Interviewer: A phenylalanine juts from a helix near the start of the target. What protein is this?

Designer: Bacterial ribosome-binding factor A, and the binder is a nanobody. All structures and outcomes here come from computed predictions, not measurements.

Interviewer: I'll number each chain sequentially, without antibody numbering.

The target: MPSRRLFRVSESIRSVLARLVTRERTLEGKLITITGVEVSPDLRHAQVYVTHLDGSSPDADIIHTLNMLKEEWQGELNKTLHIKYTPRLHFHVDEAQRRGDRILQIMTEIEPPPSP

The starting nanobody: QVQLQESGGGLEQPGGSLRLSCATSGVIYGINRMGWYRQAPGKQRELVATFVNSRRKYYADFVEGRFTISRDNAKNTVYLQMNGLRPEDTAVYYCHALARPRGSIFAHLYWGQGTQVTVSS

Modelled complex:
Amino acid sequence: MPSRRLFRVSESIRSVLARLVTRERTLEGKLITITGVEVSPDLRHAQVYVTHLDGSSPDADIIHTLNMLKEEWQGELNKTLHIKYTPRLHFHVDEAQRRGDRILQIMTEIEPPPSP
Amino acid sequence: QVQLQESGGGLEQPGGSLRLSCATSGVIYGINRMGWYRQAPGKQRELVATFVNSRRKYYADFVEGRFTISRDNAKNTVYLQMNGLRPEDTAVYYCHALARPRGSIFAHLYWGQGTQVTVSS
């Protein structure tokens, strides 16, 4: 369980990034969702996990686009967060969520979905 | 524990309307996606409509403007207004949510048990 401080910082980052994703023109149509943000205990790094619904874009293209936005988004976080250091962002596709969604769609042809 | 409960399904005639509701119970920190899938007998489950990032709406192409997704944030409830119903809309409709339970920094995927929509010819 993260500390109360780490949880608050993680949630703050997730909230800001979720708004930035919604406004970003280069991400239109990709339907990106932030599934989690994990901040290191020293508050210097944030691991940002995303999913997307765009069936035509490979994961690498999504990560490339996010990395091109990284410095701008670092700046937005710095302006919004009221902490000494803004954690550096590292983007990852949440493979488990994406793979689970796909497998569920294939396997549910006749049966109801399993409980989470 | 987060749970989803659908309601509002039933039998309707072609061209008719139904309004589905999906209520969320349990303590959640935030909702990343919430919406509707459907599954007809012998077919794969397919996305119908969903909210993405709490503001953006997505509709599958087959909806063709006939369905409208909406939400009541105060009640943590998502609605699907289904107009112009066709026999091919017959399916079990499932609510789904990608949301963070209390105390988690990661989103989890949740499904309801489904509500039957039948459109008779």
């Amino acid at each position: 369980m993260p500390s109360r401080r780490l949880f608050r910082v993680s949630e703050s980052i997730r909230s800001v990034l979720a708004r930035l994703v919604t406004r970003e023109r280069t991400l239109e149509g990709k339907l990106i969702t932030i599934t989690g943000v994990e901040v290191s205990p020293d508050l210097r790094h944030a691991q940002v996990y995303v999913t997307h619904l765009d069936g035509s874009s490979p994961d690498a293209d999504i990560i490339h686009t996010l990395n091109m936005l990284k410095e701008e988004w670092q700046g937005e976080l710095n302006k919004t967060l009221h902490i000494k250091y803004t954690p550096r962002l590292h983007f990852h596709v949440d493979e488990a969520q994406r793979r689970g969604d796909r497998i569920l769609q294939i396997m549910t042809e006749i049966e109801p979905p399993p409980s989470p | 524990q987060v749970q989803l409960q659908e309601s509002g399904g039933g039998l309707e005639q072609p061209g008719g309307s139904l309004r589905l509701s999906c209520a969320t119970s349990g303590v959640i920190y935030g909702i990343n996606r919430m919406g509707w899938y459907r599954q007809a007998p012998g077919k794969q489950r397919e996305l119908v409509a969903t909210f993405v990032n709490s503001r953006r709406k997505y509709y599958a192409d087959f909806v063709e403007g006939r369905f409208t997704i909406s939400r009541d944030n105060a009640k943590n409830t998502v609605y699907l207004q289904m107009n112009g119903l066709r026999p091919e809309d017959t399916a079990v409709y499932y609510c789904h949510a990608l949301a963070r339970p209390r105390g988690s920094i990661f989103a989890h995927l949740y499904w309801g048990q489904g509500t039957q929509v039948t459109v008779s010819s």

Is binding better after Val52Ile in CDR2 with Ala107Gln in CDR3?

Designer: No, it's predicted to be worse. Val52 rests on target Leu31, and Ala107 hydrogen-bonds to target Thr35, backbone to backbone. Larger side chains may crowd these contacts, but the mutant has no reliable placement to inspect.

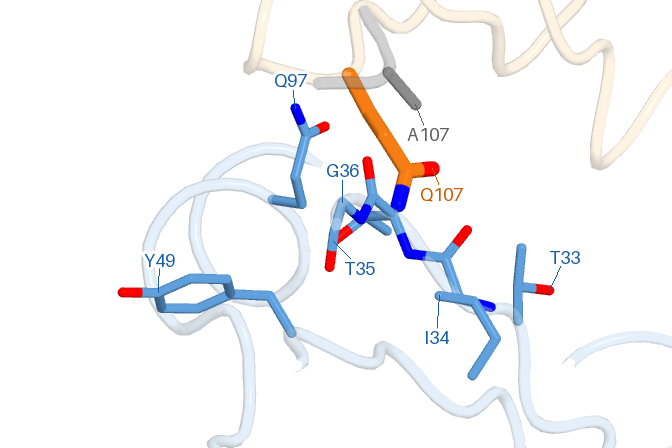
Ala107Gln overlaid on the earlier pose near target Thr35 and Gln97, with the old side chain gray, the new orange and target residues blue. Each close-up shows one of several predicted models, with close polar atoms joined by dashes; the text follows the consensus of the predictions, so the two can differ.

Interviewer: With Gly103Leu and Leu109Ile in CDR3, should we expect improvement?

Designer: No, expect a decline. Gly103 grazes target Met1 and Phe7, while Leu109 lies against target Asp101. Replacing glycine could restrict the loop, though the uncertain pose leaves that a guess.

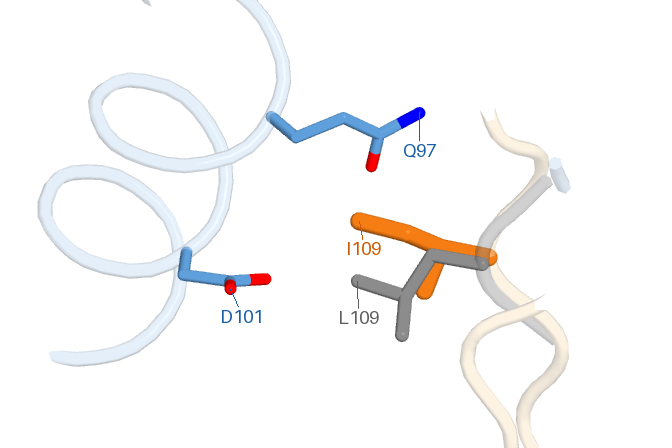
Leu109Ile overlaid on the earlier pose, with target Gln97 and Asp101.

Interviewer: Up, down or flat after Gly103Ser and Tyr110Phe, both in CDR3?

Designer: Down, by prediction, with no dependable pose. Tyr110 has no lasting target contact to lose. Even serine may limit glycine's freedom, but the two effects can't be separated.

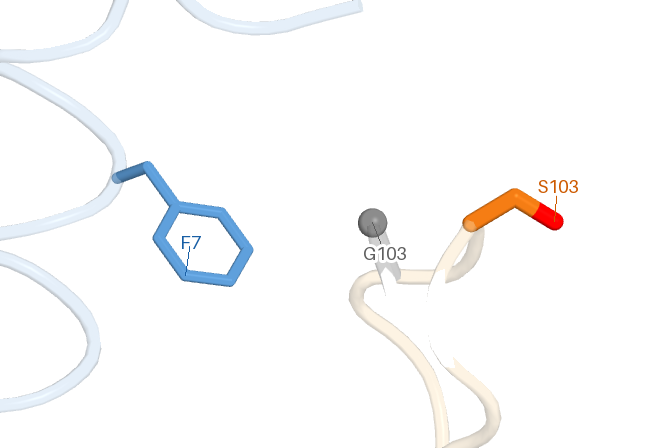
Gly103Ser overlaid on the earlier pose, beside target Phe7.

Interviewer: Which way does binding move with Leu98Ile and Ile105Leu in CDR3?

Designer: Downward in the model, and the placement becomes uncertain. Leu98 brushes the target around Thr33 and Gln97, and Ile105 sits against target Phe7 and Glu38. Both substitutions merely move a branch, so shape probably matters.

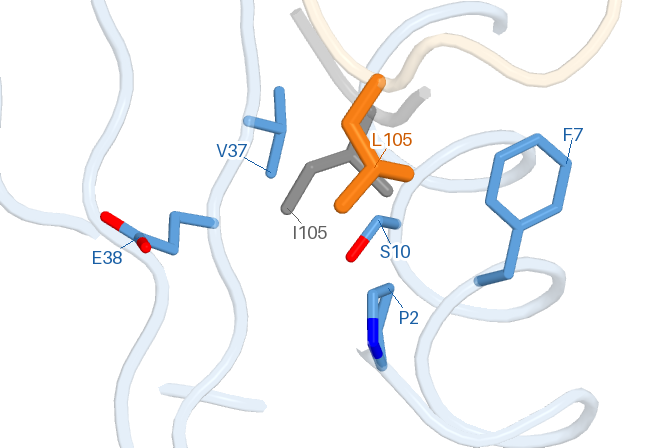
Ile105Leu near target Phe7 and Glu38.

Interviewer: How do Arg55Phe in CDR2 and Ile105Asp alter recognition?

Designer: Predicted recognition worsens, without a convincing pose. Arg55 leans on target Thr22. Aspartate at 105 would remove a hydrophobic contact with target Phe7 and could repel target Glu38, though either substitution might be responsible.

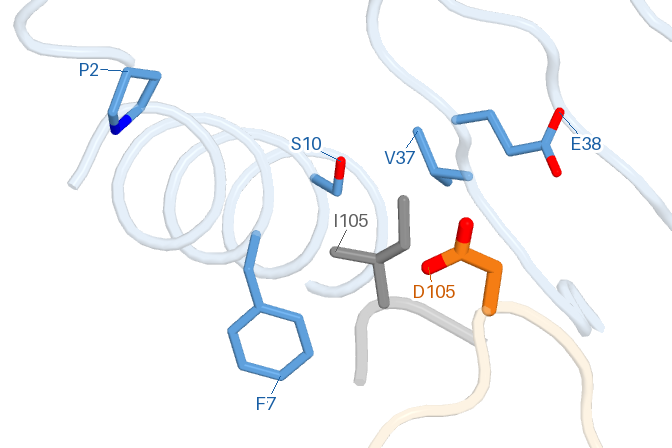
Ile105Asp near target Phe7 and Glu38.

Interviewer: Is binding better after Asn53Ile in CDR2 with Arg100Lys in CDR3?

Designer: It's predicted to be worse. Asn53 hydrogen-bonds to the backbone of target Ile32, which an isoleucine side chain can't do. Arg100 forms a salt bridge with target Glu11 but lies against positively charged target Arg14. Lysine keeps that charge; its contacts are unresolved.

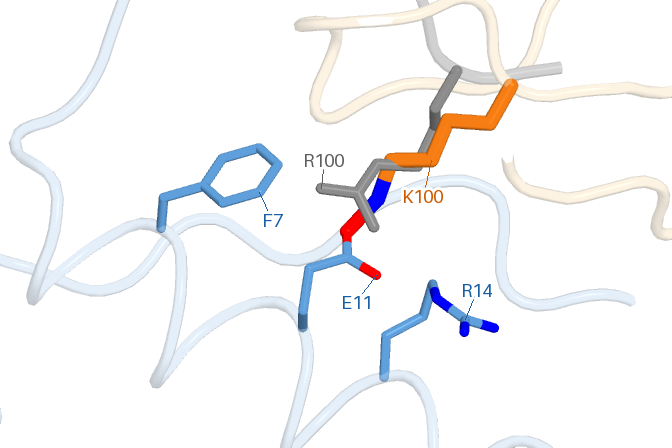
Arg100Lys with target Phe7, Glu11 and Arg14.

Interviewer: Should we expect improvement from Tyr29Phe in CDR1 with Leu109Thr?

Designer: Yes, improvement is expected, and this becomes the best design so far. Phe29 keeps tyrosine's contact with target Phe7. Where leucine only pressed against target Asp101, Thr109 hydrogen-bonds to it and to target Gln97, and touches target Leu104. A hydroxyl plausibly suits those polar partners, though the credit belongs to the pair.

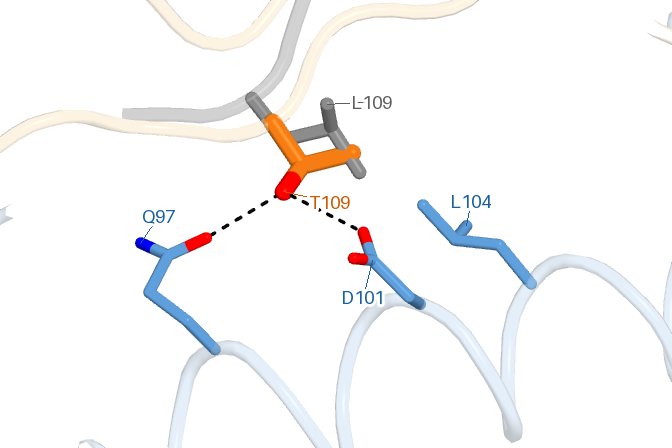
Leu109Thr with target Gln97, Asp101 and Leu104.

Interviewer: Up, down or flat after Leu98Trp?

Designer: Sharply down, the model says, with no trustworthy pose. Leu98 now nestles against target Thr33 and Gln97, and tryptophan probably overfills that space.

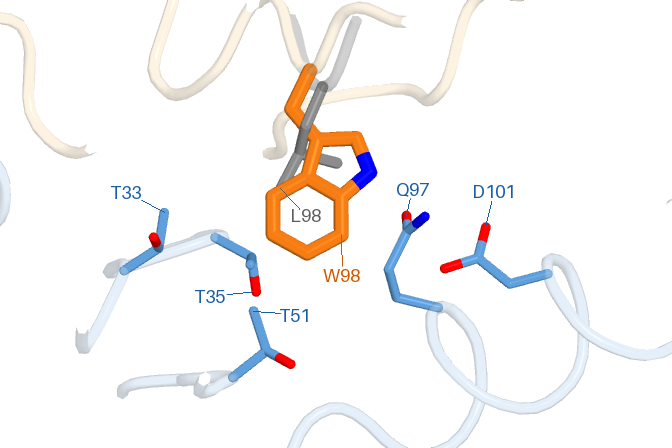
Leu98Trp near target Thr33, Thr35 and Gln97.

Interviewer: Which direction does binding take with Arg100His?

Designer: Upward, as predicted, so we keep it. Histidine gives up the salt bridge to target Glu11, stays against target Arg14 and adds contact with target Thr35. Being mostly neutral, it probably relieves repulsion from Arg14. Elsewhere, Asn53 gains a hydrogen bond to target Thr33, while Phe29 leaves target Phe7 and Thr109 loses its bond to target Asp101.

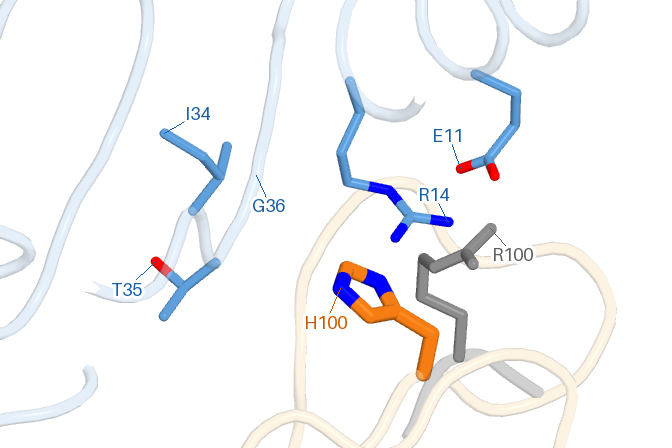
Arg100His with target Glu11, Arg14 and Thr35.

Interviewer: How do Arg56Gln in CDR2 and Ser104Arg in CDR3 alter recognition?

Designer: Modelled recognition improves, and both carry forward. Gln56 loses arginine's contact with target Leu31, and Arg104 only skims target Phe7 and Glu11, as serine did. Binder Arg33 gains a hydrogen bond to target Thr33, but Asn32 and Asn53 each lose one. The contacts don't explain the gain.

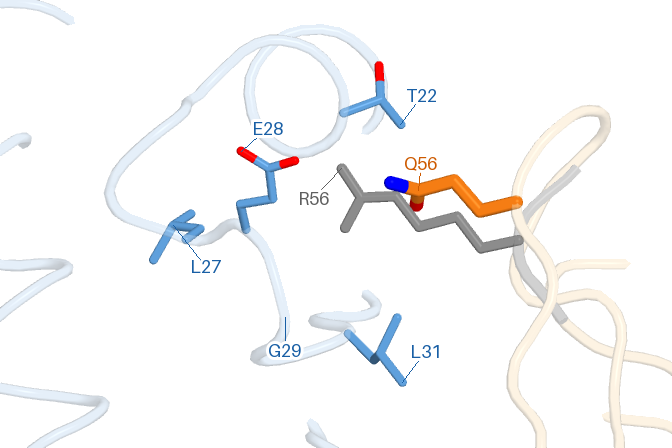
Arg56Gln near target Thr22 and Leu31.

Interviewer: Is binding better after Gly103Asp and Phe106Asn in CDR3?

Designer: No, it's predicted to be far worse, and the binder shifts. Phe106 covers target Gly36, Glu38, Tyr49 and Arg102; asparagine offers just a hydrogen bond to Glu38. Asp103 touches target Met1. Glycine leaves a strand surface open to a flat ring, so losing the ring is a likely cost, though not isolated here.

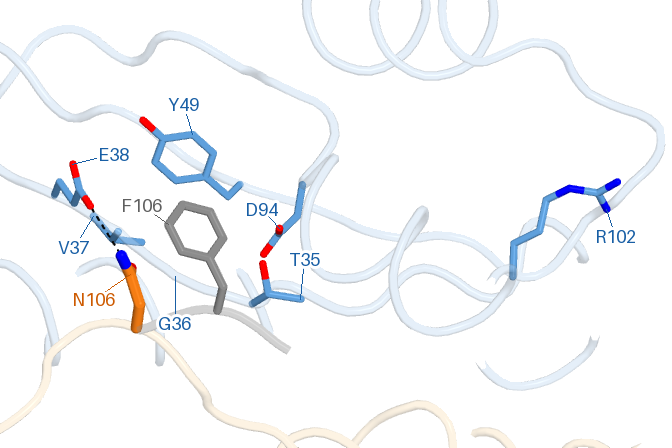
Phe106Asn with target Gly36, Glu38, Tyr49 and Arg102.

Interviewer: Should we expect improvement from Ala107Tyr?

Designer: No, expect a steep decline, with no clear placement. Ala107 sits against target Thr35, and its backbone bonds to that residue and target Arg102. Like glutamine earlier, tyrosine is probably too large for so close an approach.

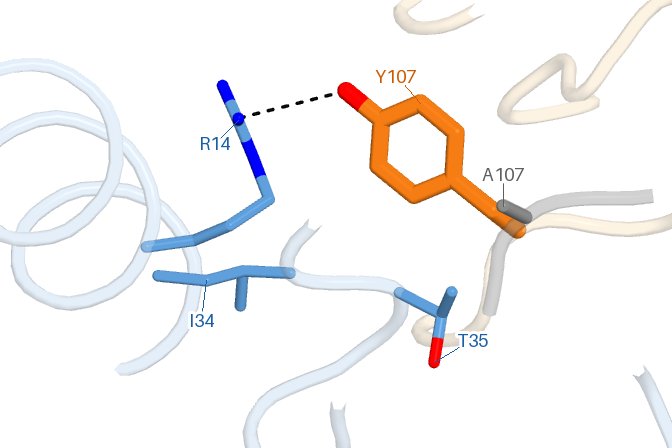
Ala107Tyr near target Arg14, Ile34 and Thr35.

Interviewer: Up, down or flat after His100Met and Tyr110Lys?

Designer: Down in the prediction, with a shifted pose. His100 by now hydrogen-bonds to target Arg14 and rests against it, whereas methionine hardly reaches it. Lys110 loses the contact tyrosine has acquired with target Leu104. Either loss could matter.

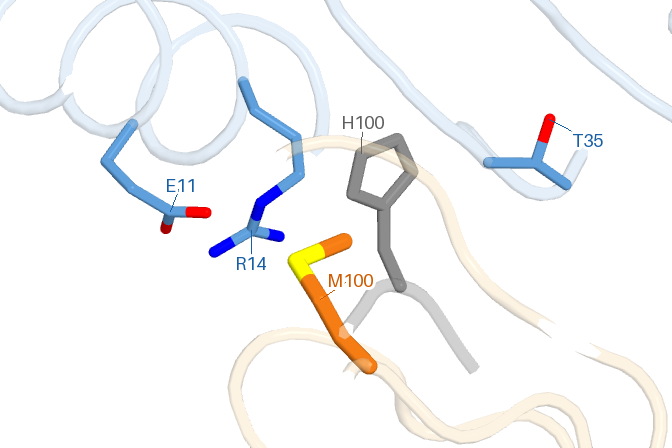
His100Met with target Glu11, Arg14 and Thr35, the old binder overlaid on the new pose.

Interviewer: Which way does binding move with Arg33Tyr in CDR1 and Lys57Glu in CDR2?

Designer: Upward in the model, giving a new best design so far. Arg33 bonds to target Thr33 and touches target Leu53. Tyrosine spreads across target Thr33, Thr51 and Leu53 and hydrogen-bonds to the backbone of target Leu31. Asn32 and Asn53 regain their bonds, although His100 loses its bond to target Arg14. The ring seems suited to this uncharged patch. Position 57 makes no lasting contact either way, but its charge reversal could contribute.

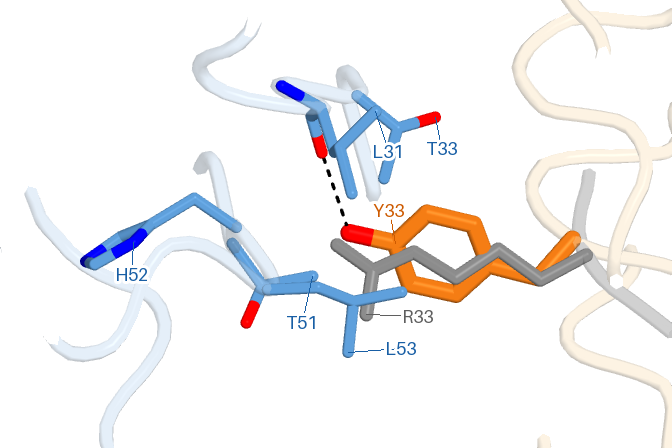
Arg33Tyr with target Leu31, Thr33, Thr51 and Leu53.

Interviewer: How do Pro101Leu and Ile105Val in CDR3 alter recognition?

Designer: Predicted recognition worsens greatly, and the pose is undetermined. Pro101 has no stable target contact but may brace the loop. Valine shortens the side chain meeting target Phe7 and Glu38. Both are possible causes.

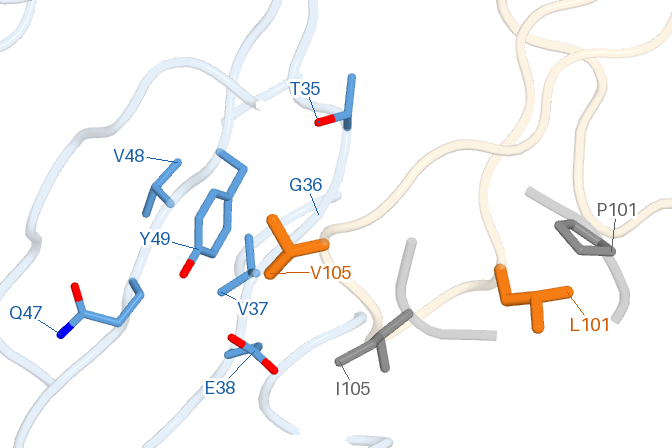
Ile105Val and Pro101Leu overlaid on the earlier pose, with target Gly36, Glu38 and Tyr49.

Interviewer: Is binding better after Ser54Gly in CDR2?

Designer: No, it's predicted to be much worse, although neither residue holds a target contact. The binder shifts, Asn32 loses its hydrogen bonds to target Thr33 and Ile34, and Tyr33 rearranges, leaving target Thr51. Glycine may loosen a loop that positions its neighbours.

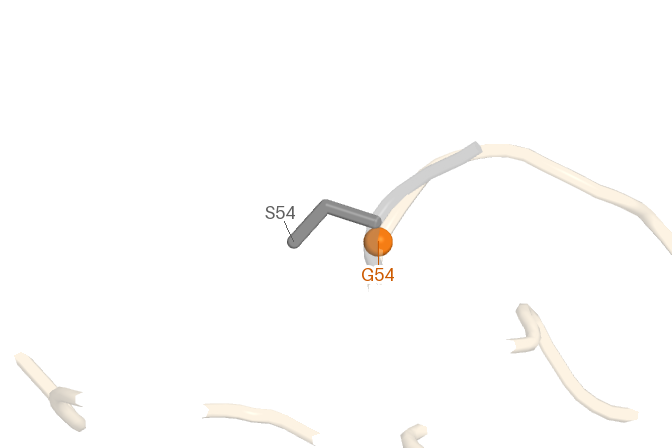
Ser54Gly with the old binder overlaid on the new pose and no target residue close enough to draw.

Interviewer: Should we expect improvement from His100Leu with Thr109His?

Designer: No, expect a large decline, without a credible pose. His100 lies against target Arg14 and Thr35, and Thr109 bonds to target Gln97. Leucine lacks the polar ring, and histidine may be too bulky at 109; their shares are unknown.

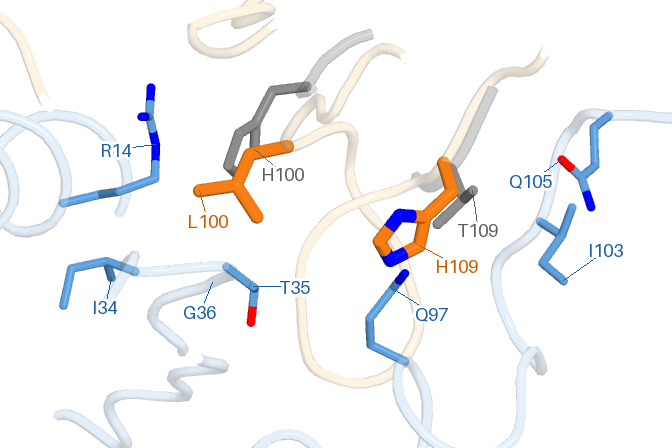
His100Leu and Thr109His overlaid on the earlier pose, with target Arg14, Thr35 and Gln97.

Interviewer: Which design comes out best overall?

Designer: The one carrying Tyr29Phe, Arg33Tyr, Arg56Gln, Lys57Glu, Arg100His, Ser104Arg and Leu109Thr. Its predicted binding is far better than the starting nanobody's, with a confidently modelled interface.

Its sequence: QVQLQESGGGLEQPGGSLRLSCATSGVIFGINYMGWYRQAPGKQRELVATFVNSRQEYYADFVEGRFTISRDNAKNTVYLQMNGLRPEDTAVYYCHALAHPRGRIFAHTYWGQGTQVTVSS

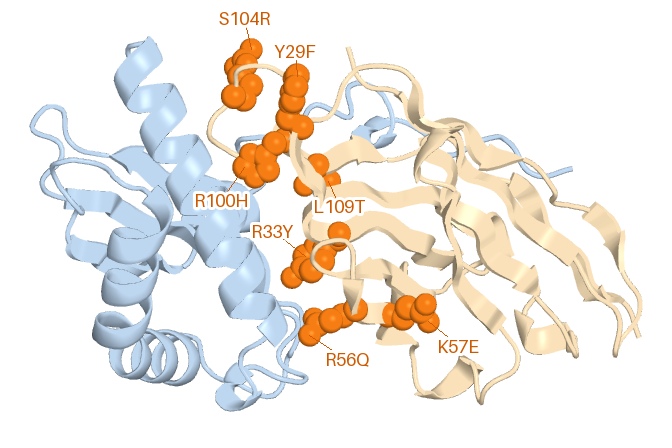
The whole final complex, with the target pale blue, the binder pale orange and side chains that differ from the start as orange spheres.

Interviewer: So what does this target want from a binder?

Designer: The predictions favor gripping the target stretch from Leu31 to Glu38. The binder's Asn32 and Asn53 supply hydrogen bonds, Tyr33 and Phe106 provide broad rings, Val52 and Tyr58 cover target Leu31, and small Ala107 lets the backbones meet. Around that, they favor Ile105 against target Phe7, a mostly neutral polar ring at 100 beside target Arg14, and a small hydroxyl side chain at 109 for target Gln97. Several of these preferences rest on paired substitutions or contacts alone.

They argue against bulk at binder positions 98 and 107, glycine at 54 and, more tentatively, positive charge at 100 or replacing Gly103, Ile105 or Phe106.